Q: The target is an ABC transporter Uup C-terminal domain-containing protein from Bacilli: MNELQYENNLVLLGQLRDQLQRLEETDYMTAYYKGYSASGATLEEIKAELQMLEAQIHKLEEELDDFEW

The starting nanobody, numbered sequentially along its chain, is: QVQLVESGGGPVEAGGSLRLSCAASGRTRSARALAWFRQAPGKEREFLSVLFKYDPNASIADSVKGRFTMSRDPAKITVYLQMNGLKPEDTAVYYCAASRTVSPLRSRLASSYADWGQGTQVTVSS

Predicted starting complex, target first:
Amino acid sequence: MNELQYENNLVLLGQLRDQLQRLEETDYMTAYYKGYSASGATLEEIKAELQMLEAQIHKLEEELDDFEW
Amino acid sequence: QVQLVESGGGPVEAGGSLRLSCAASGRTRSARALAWFRQAPGKEREFLSVLFKYDPNASIADSVKGRFTMSRDPAKITVYLQMNGLKPEDTAVYYCAASRTVSPLRSRLASSYADWGQGTQVTVSS
């Protein structure tokens, strides 16, 4: 992995983490209380989307260099 | 299992500062989040801050924002909690914890953390 690819992966990881936060903090709560999110997703669709997004984040972290903390 | 060892606690006067350290060892590659919590007598564990492995910026709980900061050591698997402007209500056992979670929301929950240090006592006198 070259330096540009590494930096792009870090940016993408940050974007995915931000999406996960919005999904959990906003869309989940809206769907839980109102039956659907602002985009029209049901709570079950939100839960499925969360699982997919977490899997994407884990996969991306596996593709990054495995540095010690 | 990640082994976590906190240090740097102790007695301090109100208005003072302390820096806590958490040294991590063992299967640290599996950890995705390292966090600080504290527990005052008779209270539940309170989230203070979390740092994700590939995120240079820590998240800090609103209750201590502006007074506490979290950082990592560039040379070793150690995270720090810098505590300034200490108050008697900061008296607690401070814990370091490790989790596999990548979730910003769930990282604030003690139940998301599988590995915990023994804690270090901070006692702030007035």

A: Every structure and binding effect described here is predicted by computation, not measured.

Q: The first trial is F52Y, in the binder's CDR2, where F52 rests against the target's R17. What happens?

A: It ranks lower than the starting design, our reference, and yields no reliable pose. The site may not accommodate an added hydroxyl.

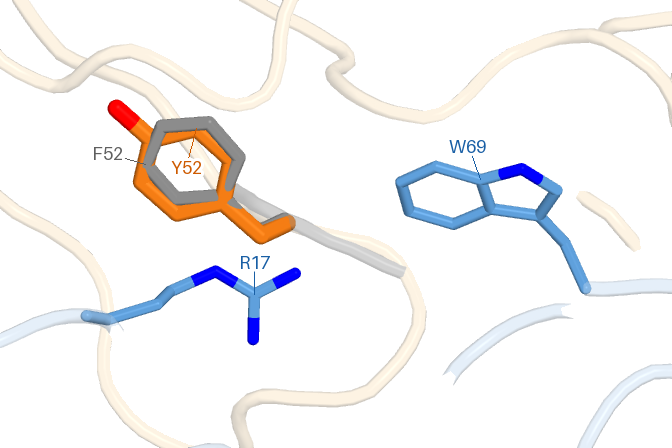
F52Y near target R17 and W69, with the old side chain gray, the new one orange and target residues blue. The close-ups each come from a single predicted structure, whose polar contacts are dashed; the text follows the consensus of the predictions, so the two can differ.

Q: Next come F52H, Y54Q and S103A. Binder Y54 lies against target L10, L13, E61 and L64 and hydrogen-bonds to D65's backbone; S103, in CDR3, hydrogen-bonds to target E24.

A: The trio is predicted to impair binding, leaving the pose uncertain. Polar replacements for two rings probably sacrifice hydrophobic contact, and alanine lacks serine's hydroxyl.

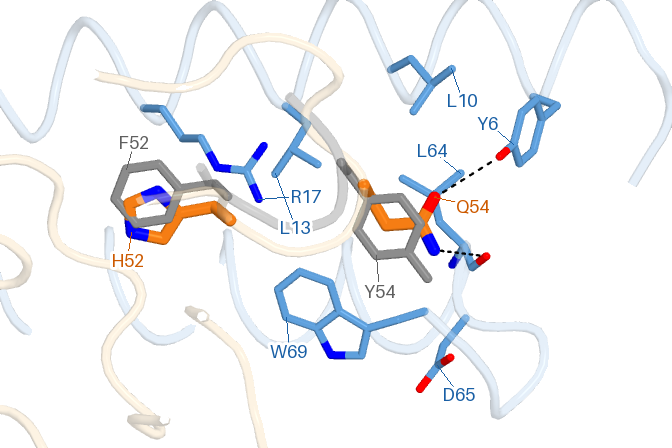
Y54Q and F52H near target L10, L13, R17 and L64.

Q: What about D55F? This CDR2 aspartate touches target R17 and forms a salt bridge with it.

A: It ranks far lower, with no dependable pose. Phenylalanine cannot pair with arginine's charge, which likely matters here.

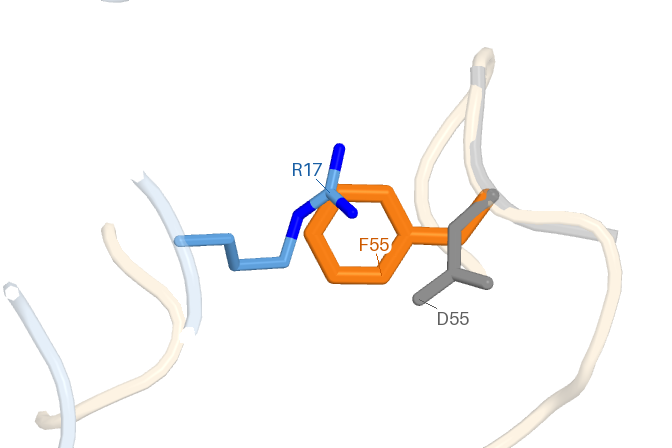
D55F overlaid on the reference pose, beside target R17.

Q: And A33T, R100N and S103K? A33 in CDR1 grazes target W69, R100 in CDR3 grazes H58, and S103 bonds to E24.

A: Predicted binding is greatly diminished, and the placement is unclear. Lysine might be too long despite E24's opposite charge, but no swap is isolated.

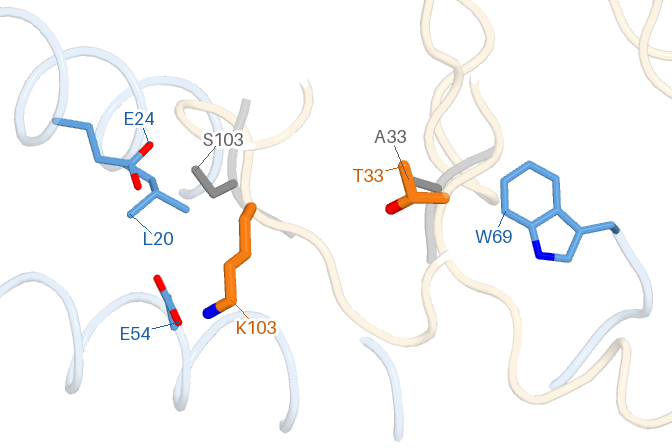
S103K and A33T overlaid on the reference pose, near target E24 and W69.

Q: How does L105I fare? This CDR3 leucine leans on target E24.

A: It ranks about level, so the reference stays. Isoleucine reaches target Q21, E24 and E25, while binder R29 loses its salt bridge to E68. Either aliphatic shape seems acceptable.

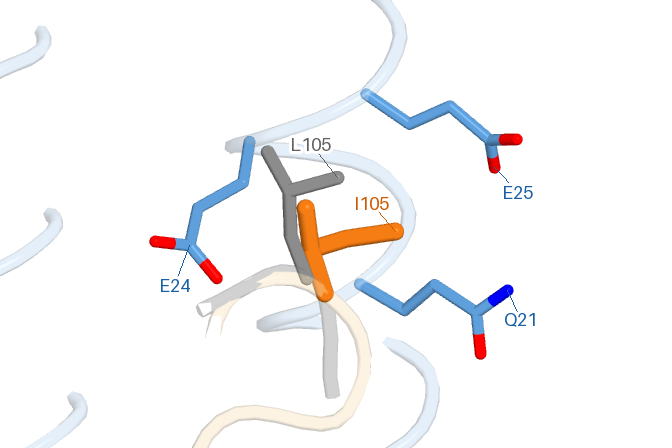
L105I beside target Q21, E24 and E25.

Q: Now F52G, R106K and S107A. F52 meets target R17; in CDR3, R106 forms salt bridges with E24 and E54, while S107 has no steady contact.

A: These are predicted to impair binding severely, and no clear pose emerges. Glycine removes the ring, and lysine may span two carboxylates less well than arginine.

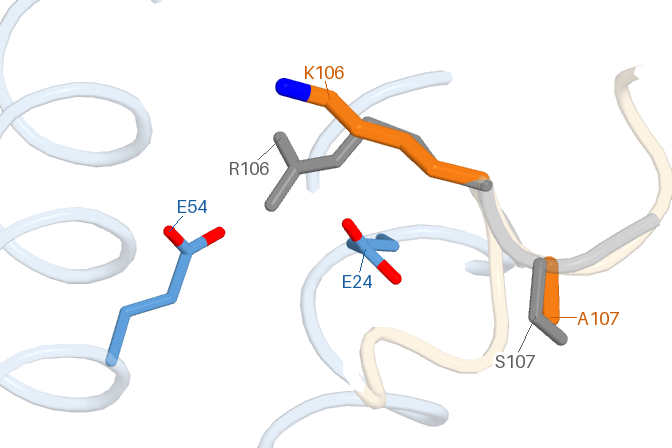
R106K and S107A overlaid on the reference pose, near target E24 and E54.

Q: What of R29I with V102W? R29 in CDR1 pairs with target E68, and V102 in CDR3 sits against E54 and I57.

A: The pair ranks much lower, without a trustworthy pose. Tryptophan could crowd the target's helix, though R29I may also contribute.

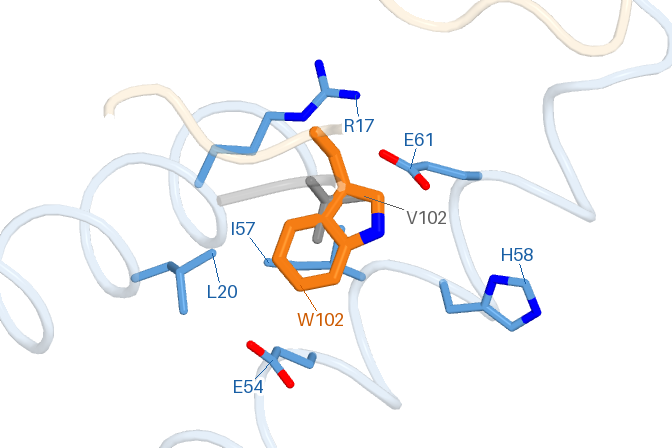
V102W near target E54, I57 and H58.

Q: Then A33M, K53S and S103G? A33 brushes target W69, K53 in CDR2 lies on W69 and hydrogen-bonds to F67's backbone, and S103 bonds to E24.

A: Predicted binding diminishes sharply, and the pose is unresolved. Serine probably lacks lysine's reach, and glycine offers E24 no side-chain bond.

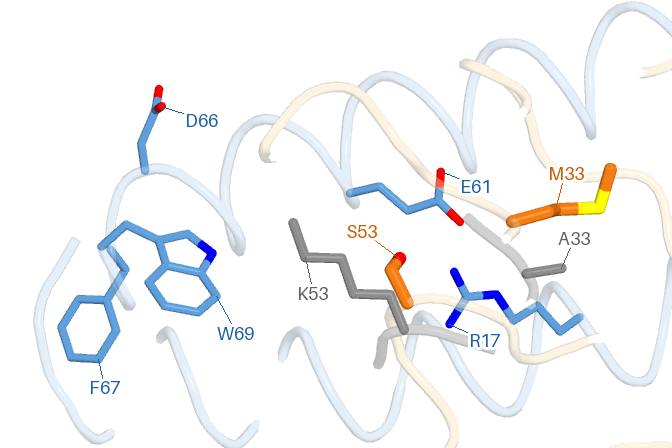
K53S and A33M near target F67 and W69.

Q: In CDR1, T28 hydrogen-bonds to target E68 and L34 contacts W69. What do T28L and L34I do?

A: They rank far lower, with no convincing pose. Leucine lacks threonine's hydroxyl, and isoleucine's earlier branch may fit W69 poorly.

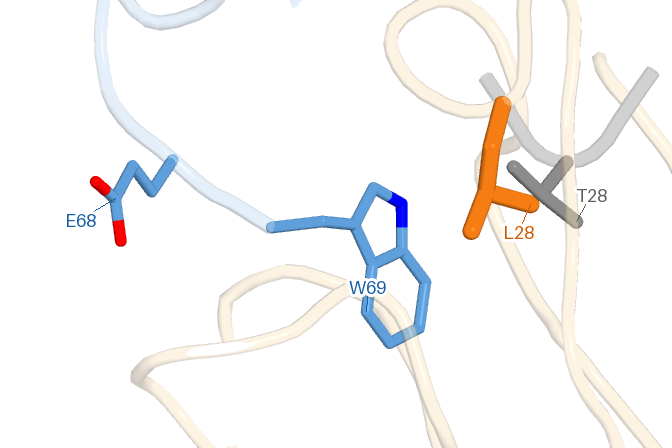
T28L near target E68 and W69.

Q: And Y54N alone, replacing the ring against target L10, L13, E61 and L64?

A: It is predicted to impair binding, and the placement is doubtful. A small amide presumably covers those leucines poorly.

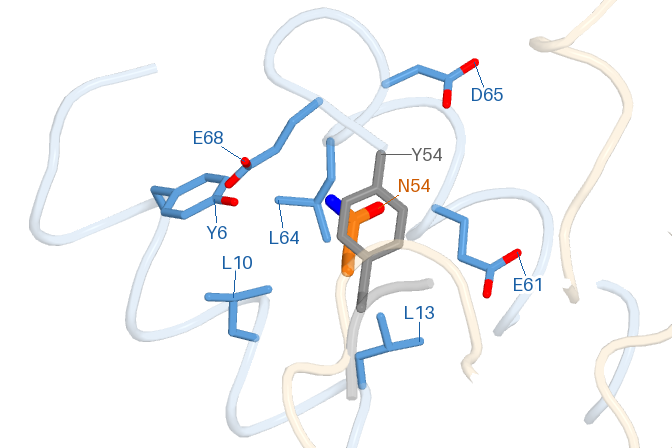
Y54N near target L10, L13, E61 and L64.

Q: How about F52L, K53W and S103M, whose original residues meet target R17, F67 and W69, and E24, respectively?

A: The ranking falls steeply, and no pose is assured. Losing a ring, a charge or a hydroxyl could each be responsible.

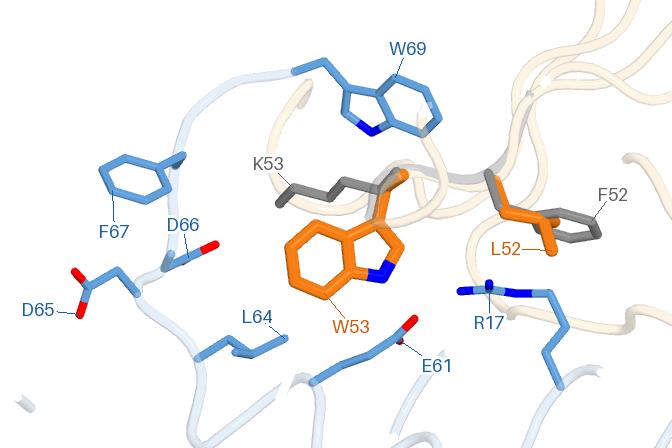
K53W and F52L overlaid on the reference pose, near target R17, F67 and W69.

Q: Next are K53D and L105H. K53 touches target F67 and W69, and L105 touches E24.

A: They are predicted to diminish binding greatly, leaving no settled pose. Aspartate may be repelled by the target's acidic tail, though histidine's role is unknown.

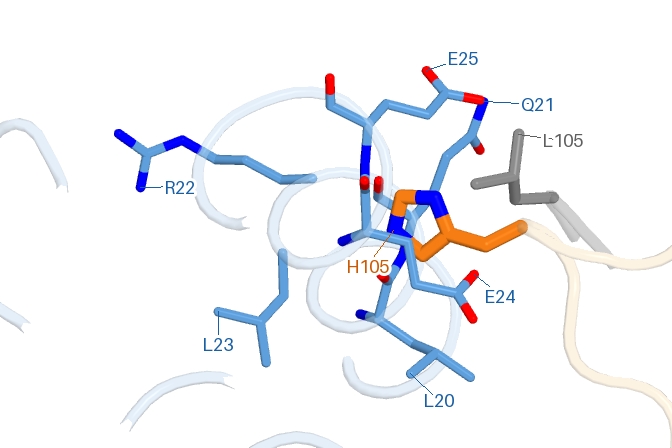
L105H overlaid on the reference pose, near target Q21, E24 and E25.

Q: What about R29Q with L105I? R29 has its salt bridge to target E68, and L105 rests on E24.

A: This ranks higher and becomes the reference. Q29 lightly touches target D65 and F67, I105 contacts Q21, E24 and E25, and binder A31 now nestles against W69. Since L105I alone changes little, R29Q probably helps, at least in this pairing, perhaps by letting CDR1 settle against the tail.

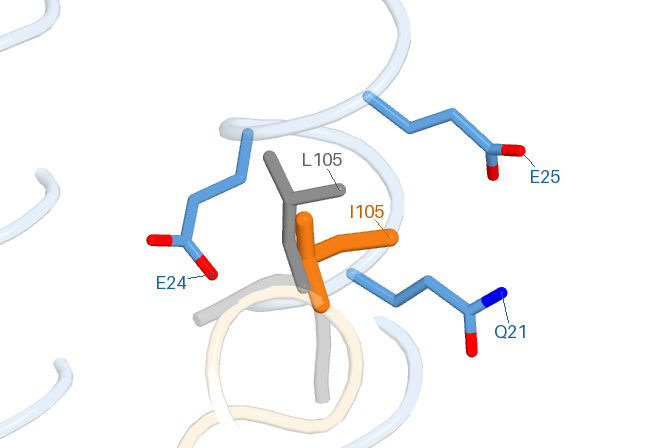
L105I with target Q21, E24 and E25.

Q: On that reference, what do L34F, F52L and Y54S do? L34 meets target W69 and F52 meets R17. Y54 keeps its contacts, now hydrogen-bonding to D65 and the backbones of L64 and D65.

A: The design ranks far lower, its pose uncertain. Removing both CDR2 rings likely strips away hydrophobic contact.

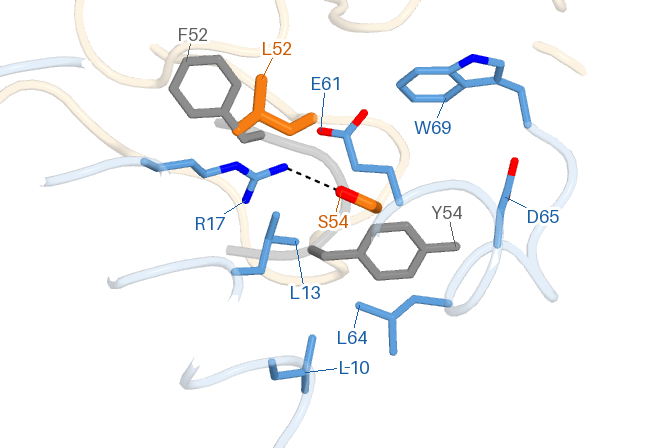
Y54S and F52L near target L13, R17 and L64.

Q: And L34F, Y54F and R106W? L34 touches target W69, Y54 covers the leucines, and R106 bridges E24 and E54.

A: A large impairment of binding is predicted, without a reliable pose. Tryptophan forfeits the salt bridges and F34 may crowd W69, but their effects cannot be separated from Y54F's.

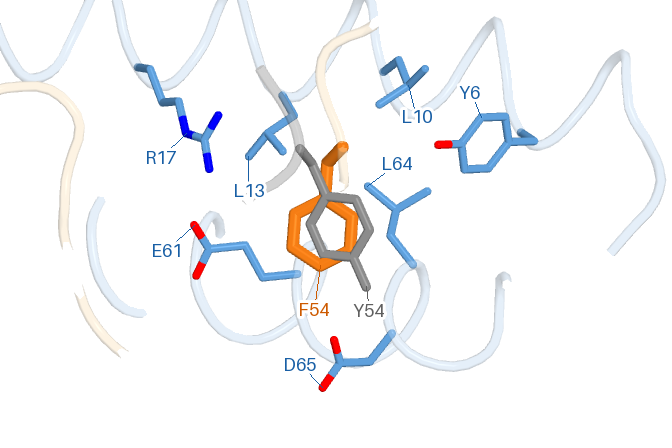
Y54F near target L10, L13, L64 and D65.

Q: What about Y54W alone, at that same site against target L10, L13, E61 and L64?

A: It ranks much lower, and no credible pose forms. The double ring is probably too bulky.

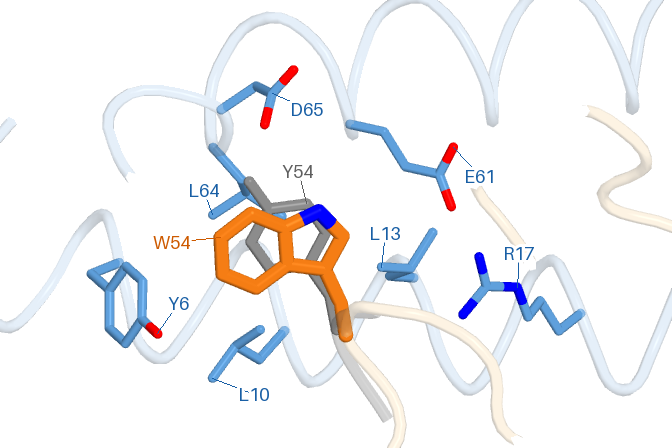
Y54W near target L10, L13, E61 and L64.

Q: Now Y54F, P104F and S111E. Y54 covers the leucines and bonds to target L64 and D65. In CDR3, P104 rests on R17, L20 and Q21, while S111 has no steady contact.

A: The combination is predicted to boost binding and becomes the reference. F54 keeps target L13, E61 and L64 but loses L10 and the hydrogen bonds. F104 retains proline's partners and adds a backbone hydrogen bond to E24, plausibly through the NH that proline lacks. E111 makes no lasting contact.

Binder R32 gains packing against E61, and V102 gains H58 and a backbone bond to R17. D55 loses its packing against R17, and I105 loses Q21 and E25. No swap earns individual credit, but Y54's hydroxyl appears dispensable here.

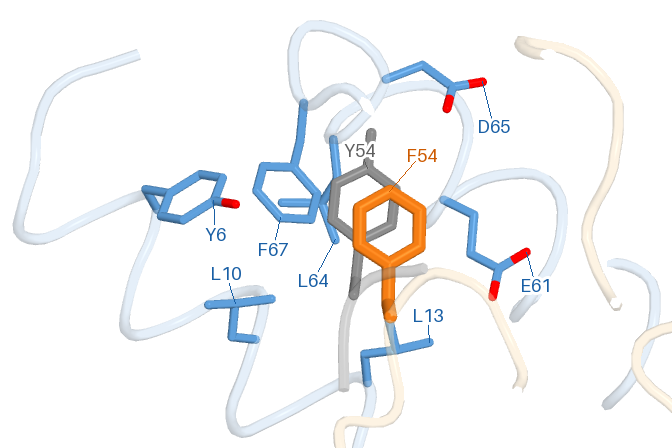
Y54F near target L13, E61, L64 and D65.

Q: And A110P, at a CDR3 position with no steady target contact?

A: It is predicted to improve binding and is carried forward. P110 also stays clear of the target. Binder D55 again lies against R17, while hydrogen bonds from R72 to W69's backbone and from V102's backbone to R17 disappear. The contacts don't explain the gain; proline may stiffen the loop.

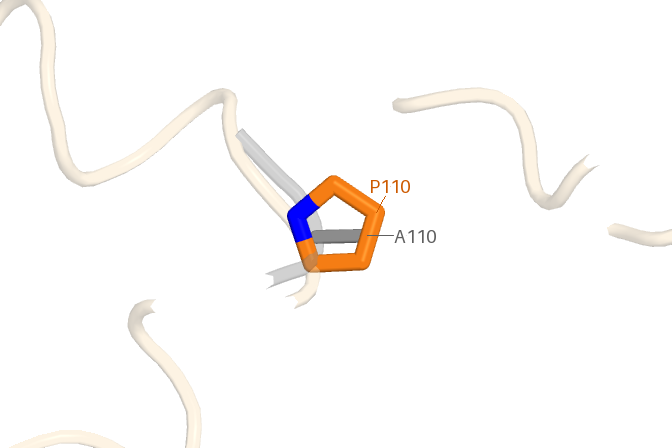
A110P, with no target residue close enough to draw.

Q: Which design is best overall?

A: The one carrying R29Q, Y54F, P104F, L105I, A110P and S111E ranks far higher than the start, with a confidently predicted interface: QVQLVESGGGPVEAGGSLRLSCAASGRTQSARALAWFRQAPGKEREFLSVLFKFDPNASIADSVKGRFTMSRDPAKITVYLQMNGLKPEDTAVYYCAASRTVSFIRSRLPESYADWGQGTQVTVSS

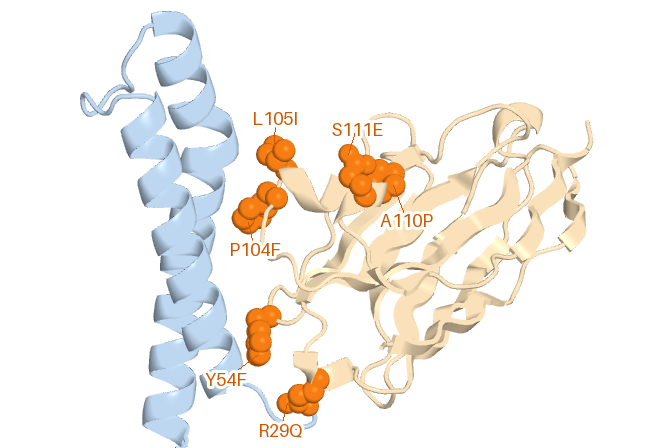
The final complex, with the target pale blue, the binder pale orange and changed side chains as orange spheres.

Q: What does this target want from a binder?

A: In CDR2, the predictions favor a single aromatic ring at 54 against target L13, E61 and L64, with F52 and an acidic D55 meeting R17. At the target's tail, binder L34, K53, R72 and I77 surround W69, and A31's backbone bonds to it. Positive R32 pairs with E61 and D65, K53 with D65, and neutral glutamine suits 29.

In CDR3, the favored design has compact V102 against target E54, I57 and H58, F104 on R17, L20 and Q21, S103's hydroxyl and an aliphatic 105 at E24, R106 paired with E54, and proline at 110.

The predictions argue against tyrosine at 52, asparagine or tryptophan at 54, and phenylalanine at 55. Replacing L34, K53, V102, S103 or R106 also looks risky, though that evidence comes only from combined swaps.